Scientist: What surface does the binder cover on this target, a putative bacterial tRNA (cytidine(34)-2'-O)-methyltransferase?

Colleague: A largely hydrophobic stretch of helices, bordered by loops carrying arginines. The minibinder lays two helices across it. All structures and outcomes here are computed predictions, and real binding may differ.

Scientist: The target sequence is MLHVIFYQPRIAGNTGAAIRLAACTGATLHVVEPTVFDFEDTKLKRAGLDYHDLAHLQRHPDLDDCFAAIPGKIYAFTGHTEVMLPSVHFQDGDALMFGPEDTGLPVPVMDDPRVTSRVRIPMLEGRRSLNLAISAAVGLYFAWGQLGYVGGV

The starting binder is MASPSDERAYRMAMRILRSIFRPLLRASGGEGEPELEEDLRIALRLIAADIEAEKRRRERRRR

Predicted structure:
Amino acid sequence: MLHVIFYQPRIAGNTGAAIRLAACTGATLHVVEPTVFDFEDTKLKRAGLDYHDLAHLQRHPDLDDCFAAIPGKIYAFTGHTEVMLPSVHFQDGDALMFGPEDTGLPVPVMDDPRVTSRVRIPMLEGRRSLNLAISAAVGLYFAWGQLGYVGGV
Amino acid sequence: MASPSDERAYRMAMRILRSIFRPLLRASGGEGEPELEEDLRIALRLIAADIEAEKRRRERRRR
């Protein structure tokens, strides 16, 4: 099982898309609070997510709680690294971590000793960063593909 | 060892991602958010390239 971590995401729509992504791929989405949107809000639940989708979401009050739930290695996705996604070899249980839409991951989070490596999605020079949920989809499909798309149909 | 399952994997990814992101694209009021649509197109290209590269790695490894 692969893991996706959203560190303090800002936009409910991106988190909703990532929950469905996790459900469709057999991954778990971990959200590290606080968030500016409310998970108990009927808007998120009414966005077309059913109880099967929501079973793929875990909420964590802080980074320590989240990292304790990750059995594998943790990769921090950022534009501030020379380590490109194609060079990474994922294993079952690994986590892909993404930061808030406005600021990205804070340096102290990326430098946490439990983070194995920073990772960058290759982009053409001068291109803006991908949408948060789309970035998660790119990383997750790359890792899942390395594992042979186990469980995919 | 070419595999039809690699082509199925790409079609699966395309169907799933279009389904996930269609509501976000519609939330733009039908005018389109060129940035989100472009991002989805980029993502699908990157996924296709990865599937092809992984196929080539498997073929080299098994020789």

What happens with leucine 17 to tyrosine in the binder's first helix, where the leucine rests on target Ala137 and Tyr141?

Colleague: It is predicted to weaken binding sharply, and no reliable pose emerges. The space probably cannot take a larger, more polar ring.

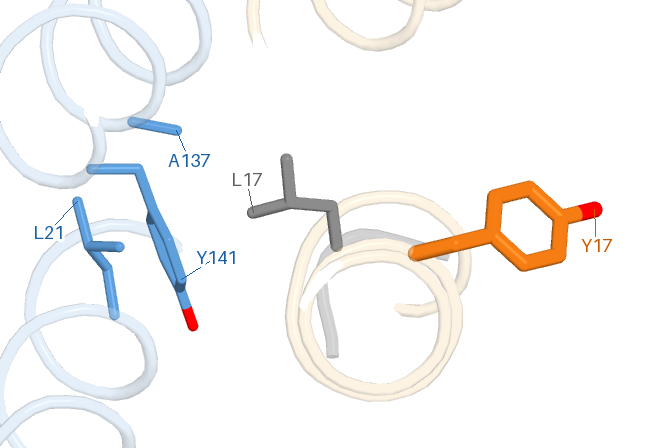
Leucine 17 to tyrosine near target Ala137 and Tyr141, with the old side chain gray, the new one orange and target residues blue. Dashes in these pictures mark polar contacts in a single prediction; the discussion ignores those that don't recur across predictions.

Scientist: Take alanine 9 to valine, glutamate 35 to methionine, aspartate 39 to glutamine and arginine 57 to methionine. Ala9 touches target Tyr149, and Arg57 has no steady partner. Glu35 and Asp39 engage target Arg128, with Asp39 also hydrogen bonding to the Asn131 backbone.

Colleague: The modelled interaction gets much weaker, with no dependable pose. Removing acids beside an arginine may be costly, but no replacement is isolated.

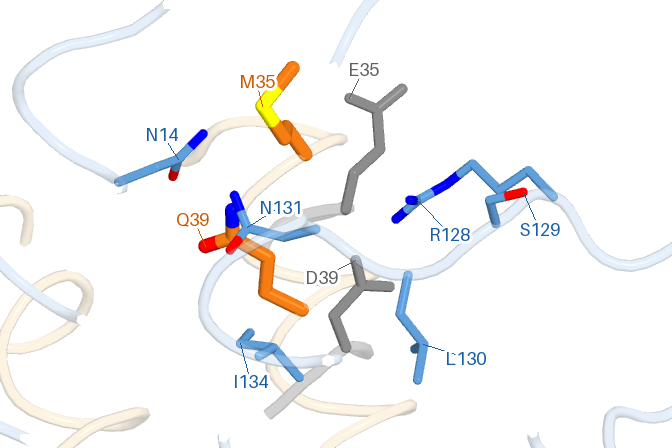
Aspartate 39 to glutamine and glutamate 35 to methionine, laid onto the earlier pose, near target Arg128 and Asn131.

Scientist: And proline 23 to aspartate? That first-helix proline makes no lasting target contact.

Colleague: This is predicted to strengthen binding greatly, and becomes the current lead. Asp23 forms a salt bridge with target Arg20. Binder Leu24 gains contacts with target Asn14, Ala17 and Ala133, while Ile20 and Phe21 lose some of theirs. The charge pair probably helps, and removing proline may also steady the helix.

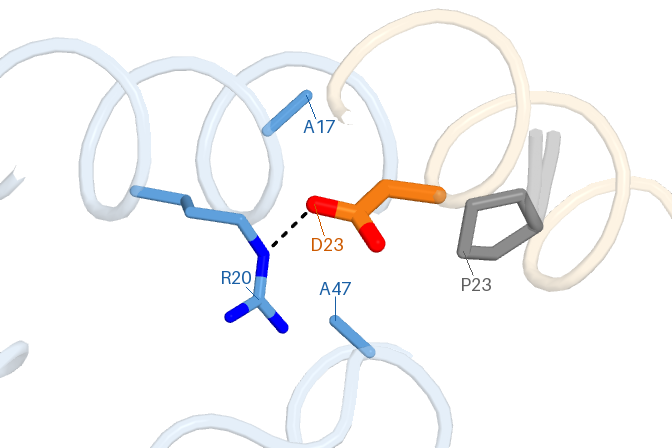
Proline 23 to aspartate near target Ala17 and Arg20.

Scientist: What about leucine 46 to tyrosine, where the second helix meets target Val138?

Colleague: Predicted binding falls steeply. Tyr46 keeps Val138 and reaches target Ile121 and Pro122, so extra contact is no guarantee of improvement. The ring may fit poorly there.

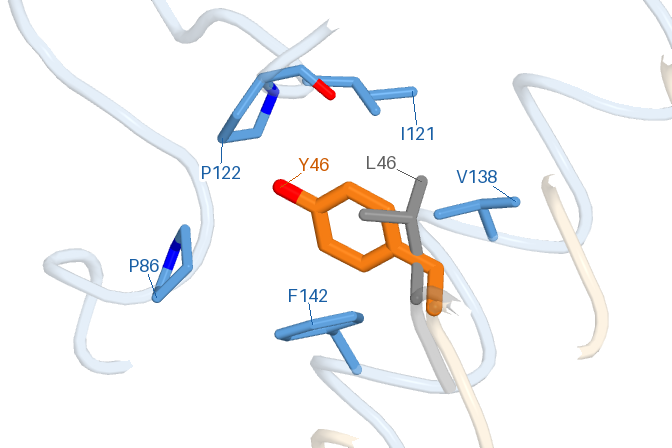
Leucine 46 to tyrosine near target Ile121, Pro122 and Val138.

Scientist: Consider methionine 12 to isoleucine, alanine 13 to aspartate, aspartate 39 to leucine and alanine 43 to isoleucine. On the target, Met12 touches Trp144, Tyr149 and Gly152, Ala13 touches Tyr141, Asp39 pairs with Arg128, and Ala43 grazes Ile134 and Val138.

Colleague: The modelled interaction gets far weaker, and the binder's placement is uncertain. Putting charge against an aromatic ring and removing a salt bridge are both plausible causes.

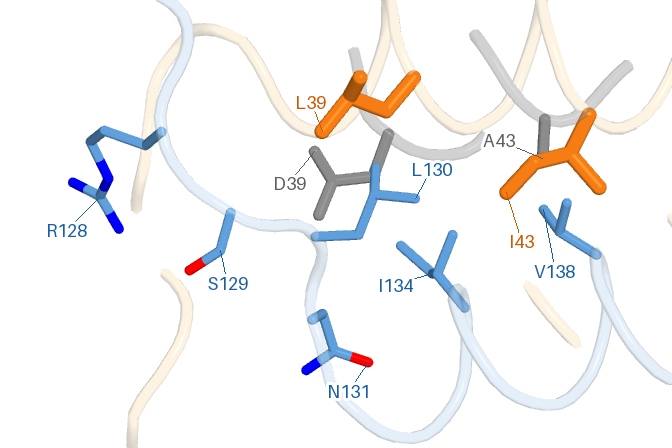
Aspartate 39 to leucine and alanine 43 to isoleucine near target Arg128, Ile134 and Val138.

Scientist: Does methionine 1 to serine matter? That loose end has no steady target contact.

Colleague: It is predicted to strengthen binding, so Ser1 joins Asp23 in the current lead. The serine has no partner either. Binder Leu24 gains target Asn131, but the contacts offer no clear explanation.

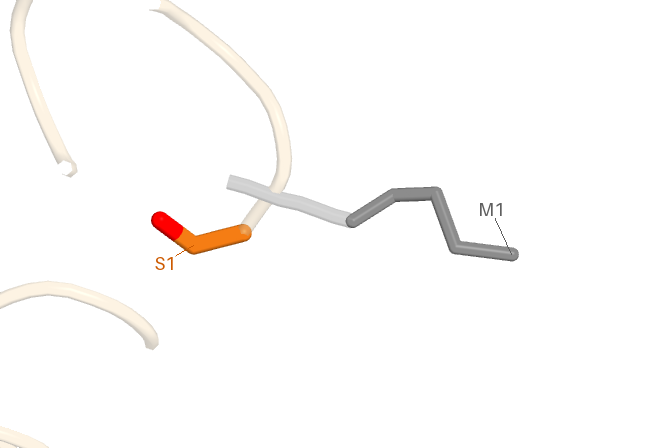
Methionine 1 to serine, with the old binder laid onto the new pose and no target residue close enough to draw.

Scientist: How about isoleucine 20 to valine? The isoleucine sits against target Ala17, Arg20 and Leu21.

Colleague: The modelled interaction gets much weaker. Val20 keeps only Leu21, and binder Leu17 loses target Tyr141. One carbon fewer seems to leave this spot underfilled.

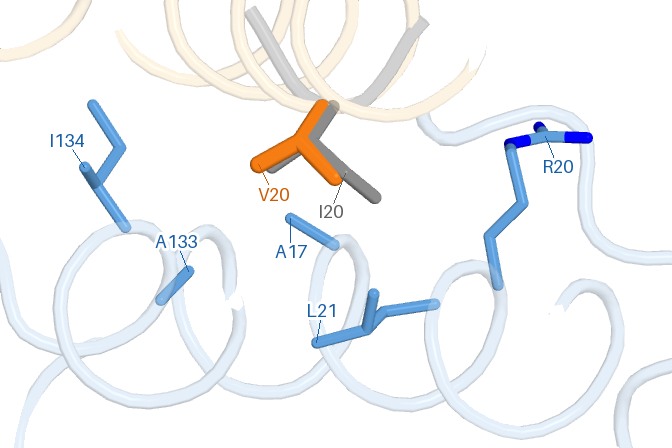
Isoleucine 20 to valine near target Ala17, Arg20 and Leu21.

Scientist: Suppose we combine methionine 12 to serine, alanine 13 to valine, isoleucine 42 to tryptophan and leucine 46 to tyrosine. Met12 and Ala13 meet the target's aromatic residues, Ile42 lies on its Met123, Arg127 and Leu130, and Leu46 now only skims the area around its Val138.

Colleague: That is predicted to weaken binding severely, leaving no trustworthy pose. Tyr46 is unfavorable alone, so the other replacements cannot be judged separately.

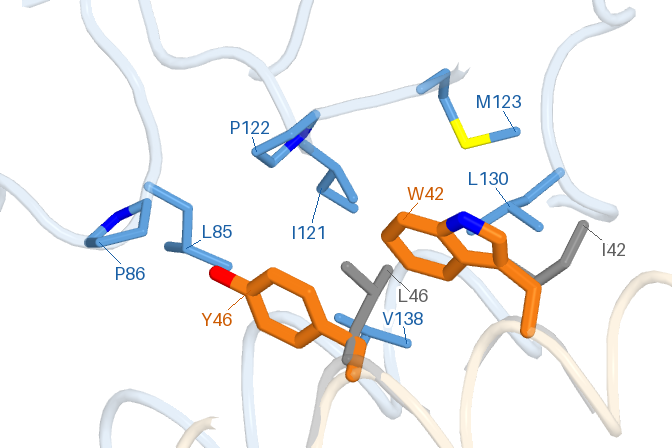
Isoleucine 42 to tryptophan and leucine 46 to tyrosine near target Met123, Leu130 and Val138.

Scientist: What of isoleucine 16 to threonine, aspartate 23 to glutamate, proline 34 to glutamate and aspartate 50 to histidine? Ile16 touches target Cys24, Asp23 pairs with target Arg20, Pro34 has no steady partner, and Asp50 touches target Phe142.

Colleague: Predicted binding is about unchanged, and the current lead stays. Glu23 preserves the salt bridge. Thr16 hydrogen bonds to target Tyr141, and His50 to the Phe142 backbone, but binder Leu17 loses Tyr141. Gains and losses may cancel.

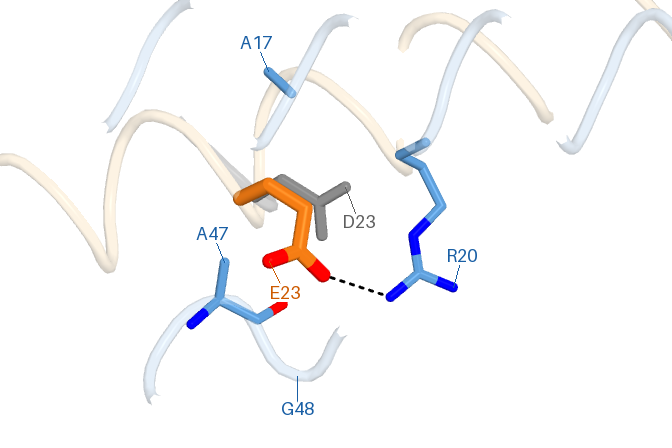
Aspartate 23 to glutamate near target Ala17 and Arg20.

Scientist: And serine 3 to threonine, in the opening loop, with no regular target contact?

Colleague: The modelled interaction holds roughly level, and the replacement is not kept. Thr3 finds no partner either.

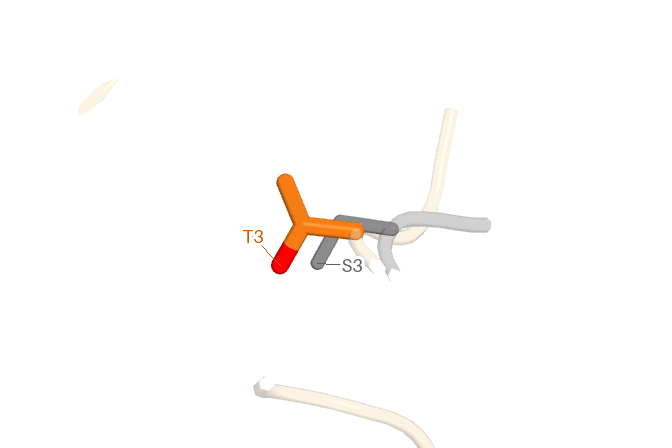
Serine 3 to threonine, with no target residue close enough to draw.

Scientist: What if serine 3 to threonine comes with alanine 13 to valine, leucine 46 to methionine and aspartate 50 to histidine? Ser3 is free, while the others lie by target Tyr141, Val138 and Phe142, respectively.

Colleague: The modelled interaction gets weaker. Val13 still touches Tyr141, Met46 rests on target Ile121, and His50 again bonds to the Phe142 backbone. Thr3 and His50 appear in neutral variants, so suspicion falls on Val13 or Met46.

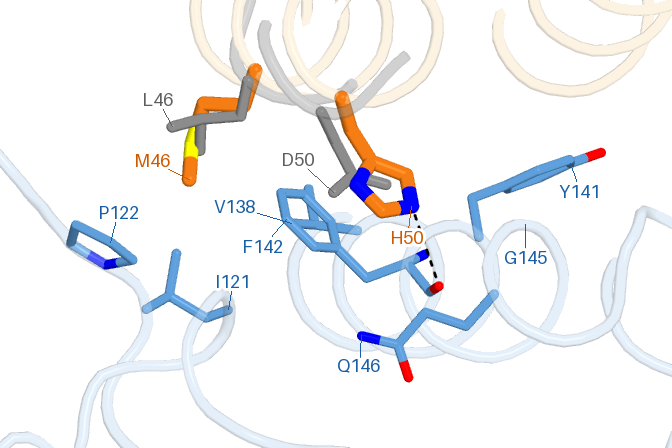
Leucine 46 to methionine and aspartate 50 to histidine near target Ile121, Val138 and Phe142.

Scientist: How does leucine 36 to glutamine fare? This second-helix leucine covers target Asn131 and Ile134.

Colleague: It is predicted to weaken binding greatly. Gln36 holds neither contact, and binder Leu17 and Leu24 lose some packing too. A polar amide probably cannot replace a hydrophobic support that helps seat both helices.

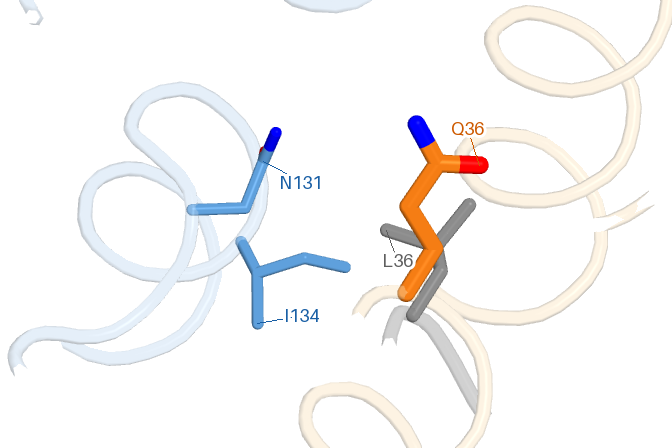
Leucine 36 to glutamine near target Asn131 and Ile134.

Scientist: Take leucine 24 to isoleucine, arginine 26 to leucine, isoleucine 42 to aspartate and isoleucine 51 to threonine. Leu24 nestles among target Asn14, Ala17, Asn131, Ala133 and Ile134, and Ile42 lies on the Met123 and Leu130 patch. Arg26 brushes target Arg46 and Ala47, and Ile51 brushes Tyr149.

Colleague: Predicted binding drops heavily, without a credible pose. An acid on a hydrophobic patch could be responsible, as could reshaping Leu24.

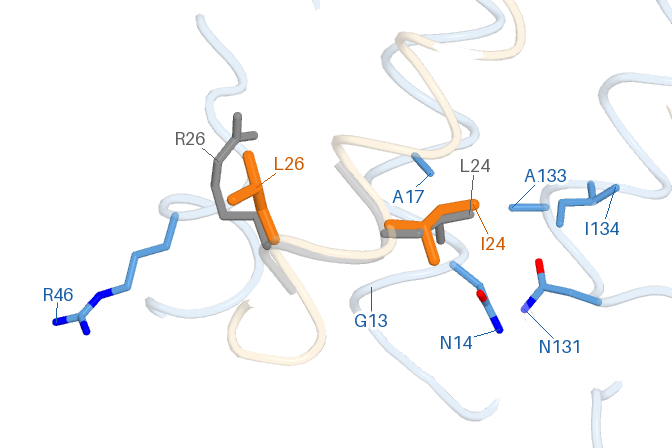
Leucine 24 to isoleucine and arginine 26 to leucine near target Asn14, Ala17, Arg46 and Ala133.

Scientist: What about leucine 36 to tyrosine, at the spot over target Asn131 and Ile134?

Colleague: The modelled interaction gets weaker, though less drastically than with glutamine. Tyr36 only grazes those residues, and binder Leu17 and Leu24 lose the same contacts. The site apparently needs leucine's shape as well as its hydrophobicity.

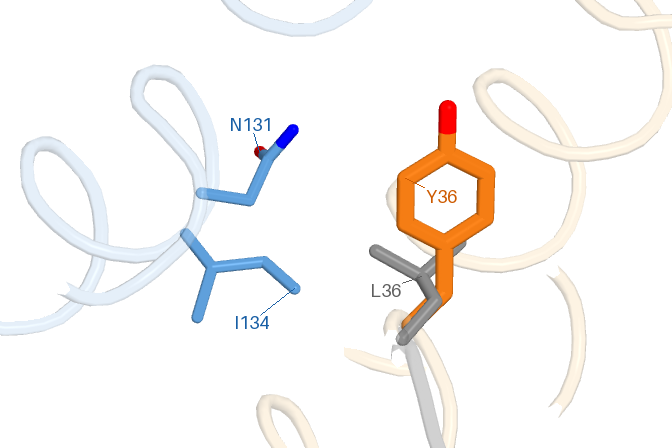
Leucine 36 to tyrosine near target Asn131 and Ile134.

Scientist: And leucine 24 to valine alone, in its niche by target Asn14, Ala17 and Ala133?

Colleague: That is predicted to weaken binding. Val24 makes only glancing contact. Binder Ile20 picks up target Ala133, but Leu17 loses Tyr141. Valine is probably too short to fill the niche.

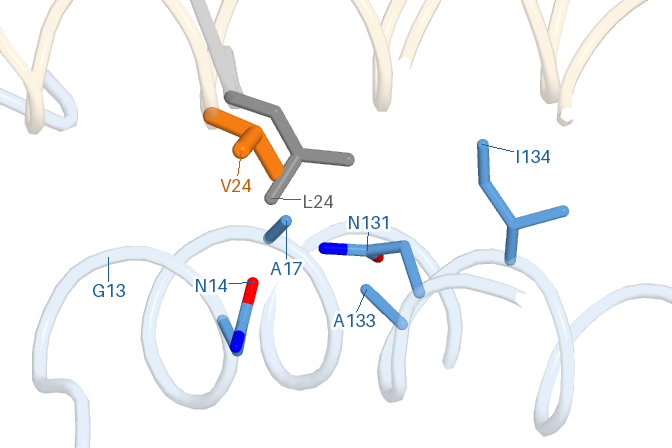
Leucine 24 to valine near target Asn14, Ala17 and Ala133.

Scientist: Consider isoleucine 47 to tryptophan, where the second helix leans on target Tyr141.

Colleague: The modelled interaction gets far weaker. Trp47 touches Tyr141 and adds target Val138, yet binder Leu17 loses Tyr141 and Leu24 loses Asn131. The bulky ring may displace the first helix.

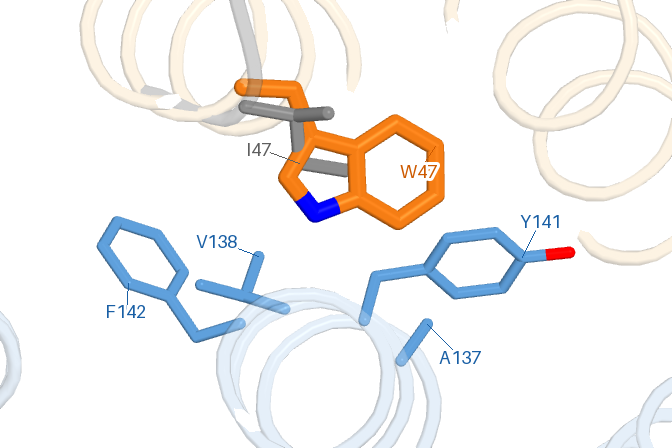
Isoleucine 47 to tryptophan near target Val138 and Tyr141.

Scientist: What about alanine 13 to proline, alanine 27 to valine, glutamate 38 to tyrosine and isoleucine 47 to leucine? Ala13 and Ile47 touch target Tyr141, Ala27 skims target Gly13, and Glu38 pairs with target Arg127 and Arg128.

Colleague: Together they are predicted to weaken binding sharply, and the pose is unresolved. Proline may disturb the helix and tyrosine cannot form salt bridges, but the causes are inseparable.

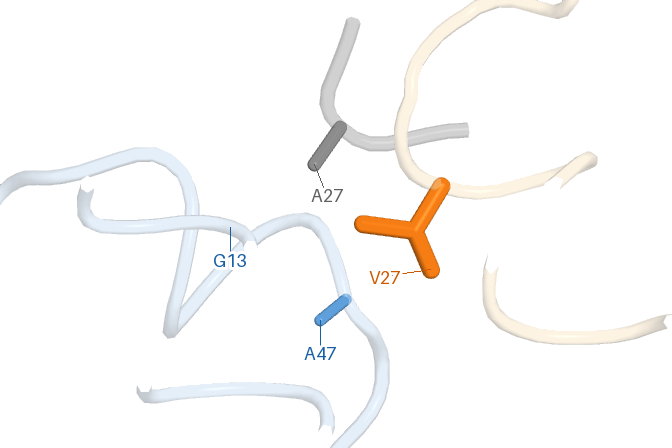
Alanine 27 to valine near target Gly13 and Ala47.

Scientist: And alanine 13 to phenylalanine alone, against target Tyr141?

Colleague: Predicted binding is much weaker. Phe13 reaches target Leu140, Tyr141, Trp144 and Tyr149, but binder Leu17, Leu24 and Leu36 all lose contacts. It may act as a wedge. Every variant replacing Ala13 fares worse, consistent with a tight fit suited to alanine.

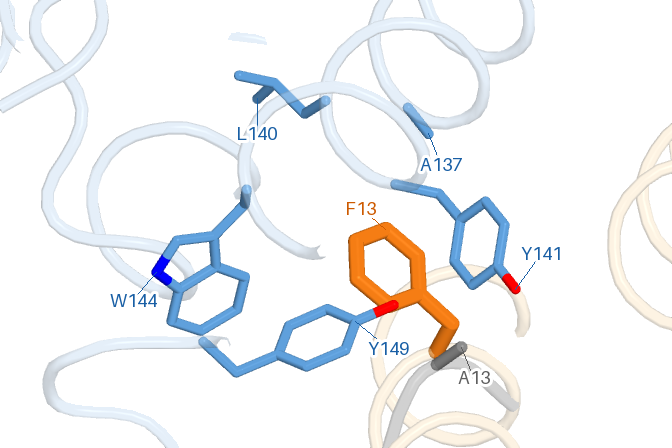
Alanine 13 to phenylalanine near target Tyr141, Trp144 and Tyr149.

Scientist: Suppose we combine serine 3 to threonine, isoleucine 16 to threonine, aspartate 50 to histidine and glutamate 54 to leucine. Ser3 is free, Ile16 touches target Cys24, Asp50 touches target Phe142, and Glu54 just reaches target Gln146.

Colleague: The modelled interaction gets stronger, and all four enter the current lead. Thr16 keeps Cys24 and hydrogen bonds to target Tyr141, His50 bonds to the Phe142 backbone, and Leu54 settles against target Gly145 and Gln146. Leu54 is the new ingredient and may extend the packing, but no variant isolates it.

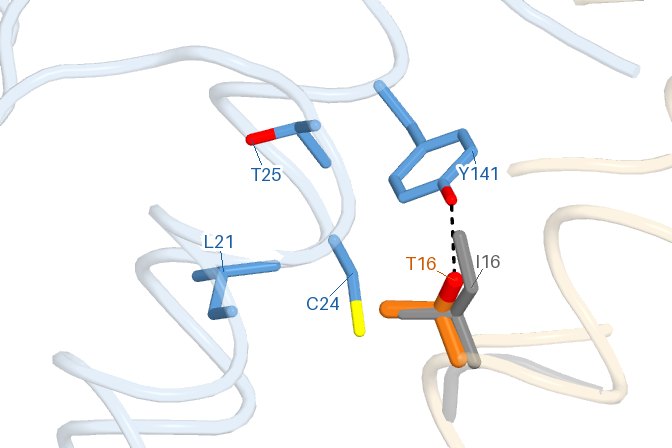
Isoleucine 16 to threonine near target Cys24 and Tyr141.

Scientist: Which design is best overall?

Colleague: That one, carrying Ser1, Thr3, Thr16, Asp23, His50 and Leu54. It is predicted to bind far more strongly than the start, with a confidently modelled interface. Its sequence is SATPSDERAYRMAMRTLRSIFRDLLRASGGEGEPELEEDLRIALRLIAAHIEALKRRRERRRR

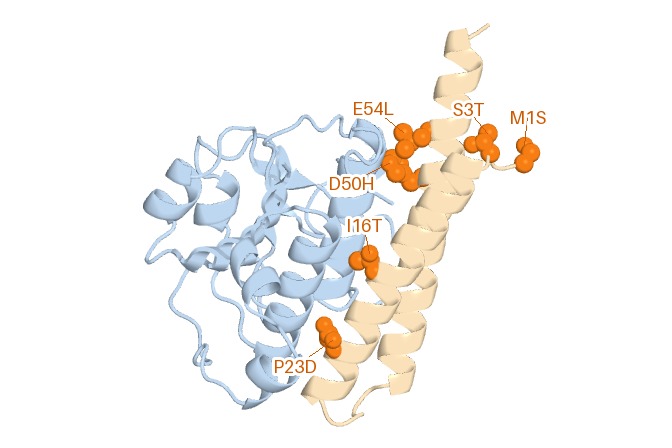
The final complex, with the target pale blue, the binder pale orange and side chains that differ from the start as orange spheres.

Scientist: So what does this target want from a binder?

Colleague: The predictions favor a closely fitted hydrophobic center: binder Leu17, Ile20, Leu24, Leu36, Leu46 and Ile47, with a small Ala13 against target Tyr141. Met12 and Ile42 pack at the flanks, though neither is varied alone.

At the rim, they favor an acid at binder position 23 for target Arg20, and probably keeping Glu35, Glu38 and Asp39 beside target Arg127 and Arg128. Thr16, His50 and Leu54 are favored as part of a combination.

They argue against large aromatics at binder positions 13, 17, 36, 46 and 47, shortening 20 or 24 to valine, and making 36 polar. A replacement that gains contacts of its own can still cost its neighbors theirs.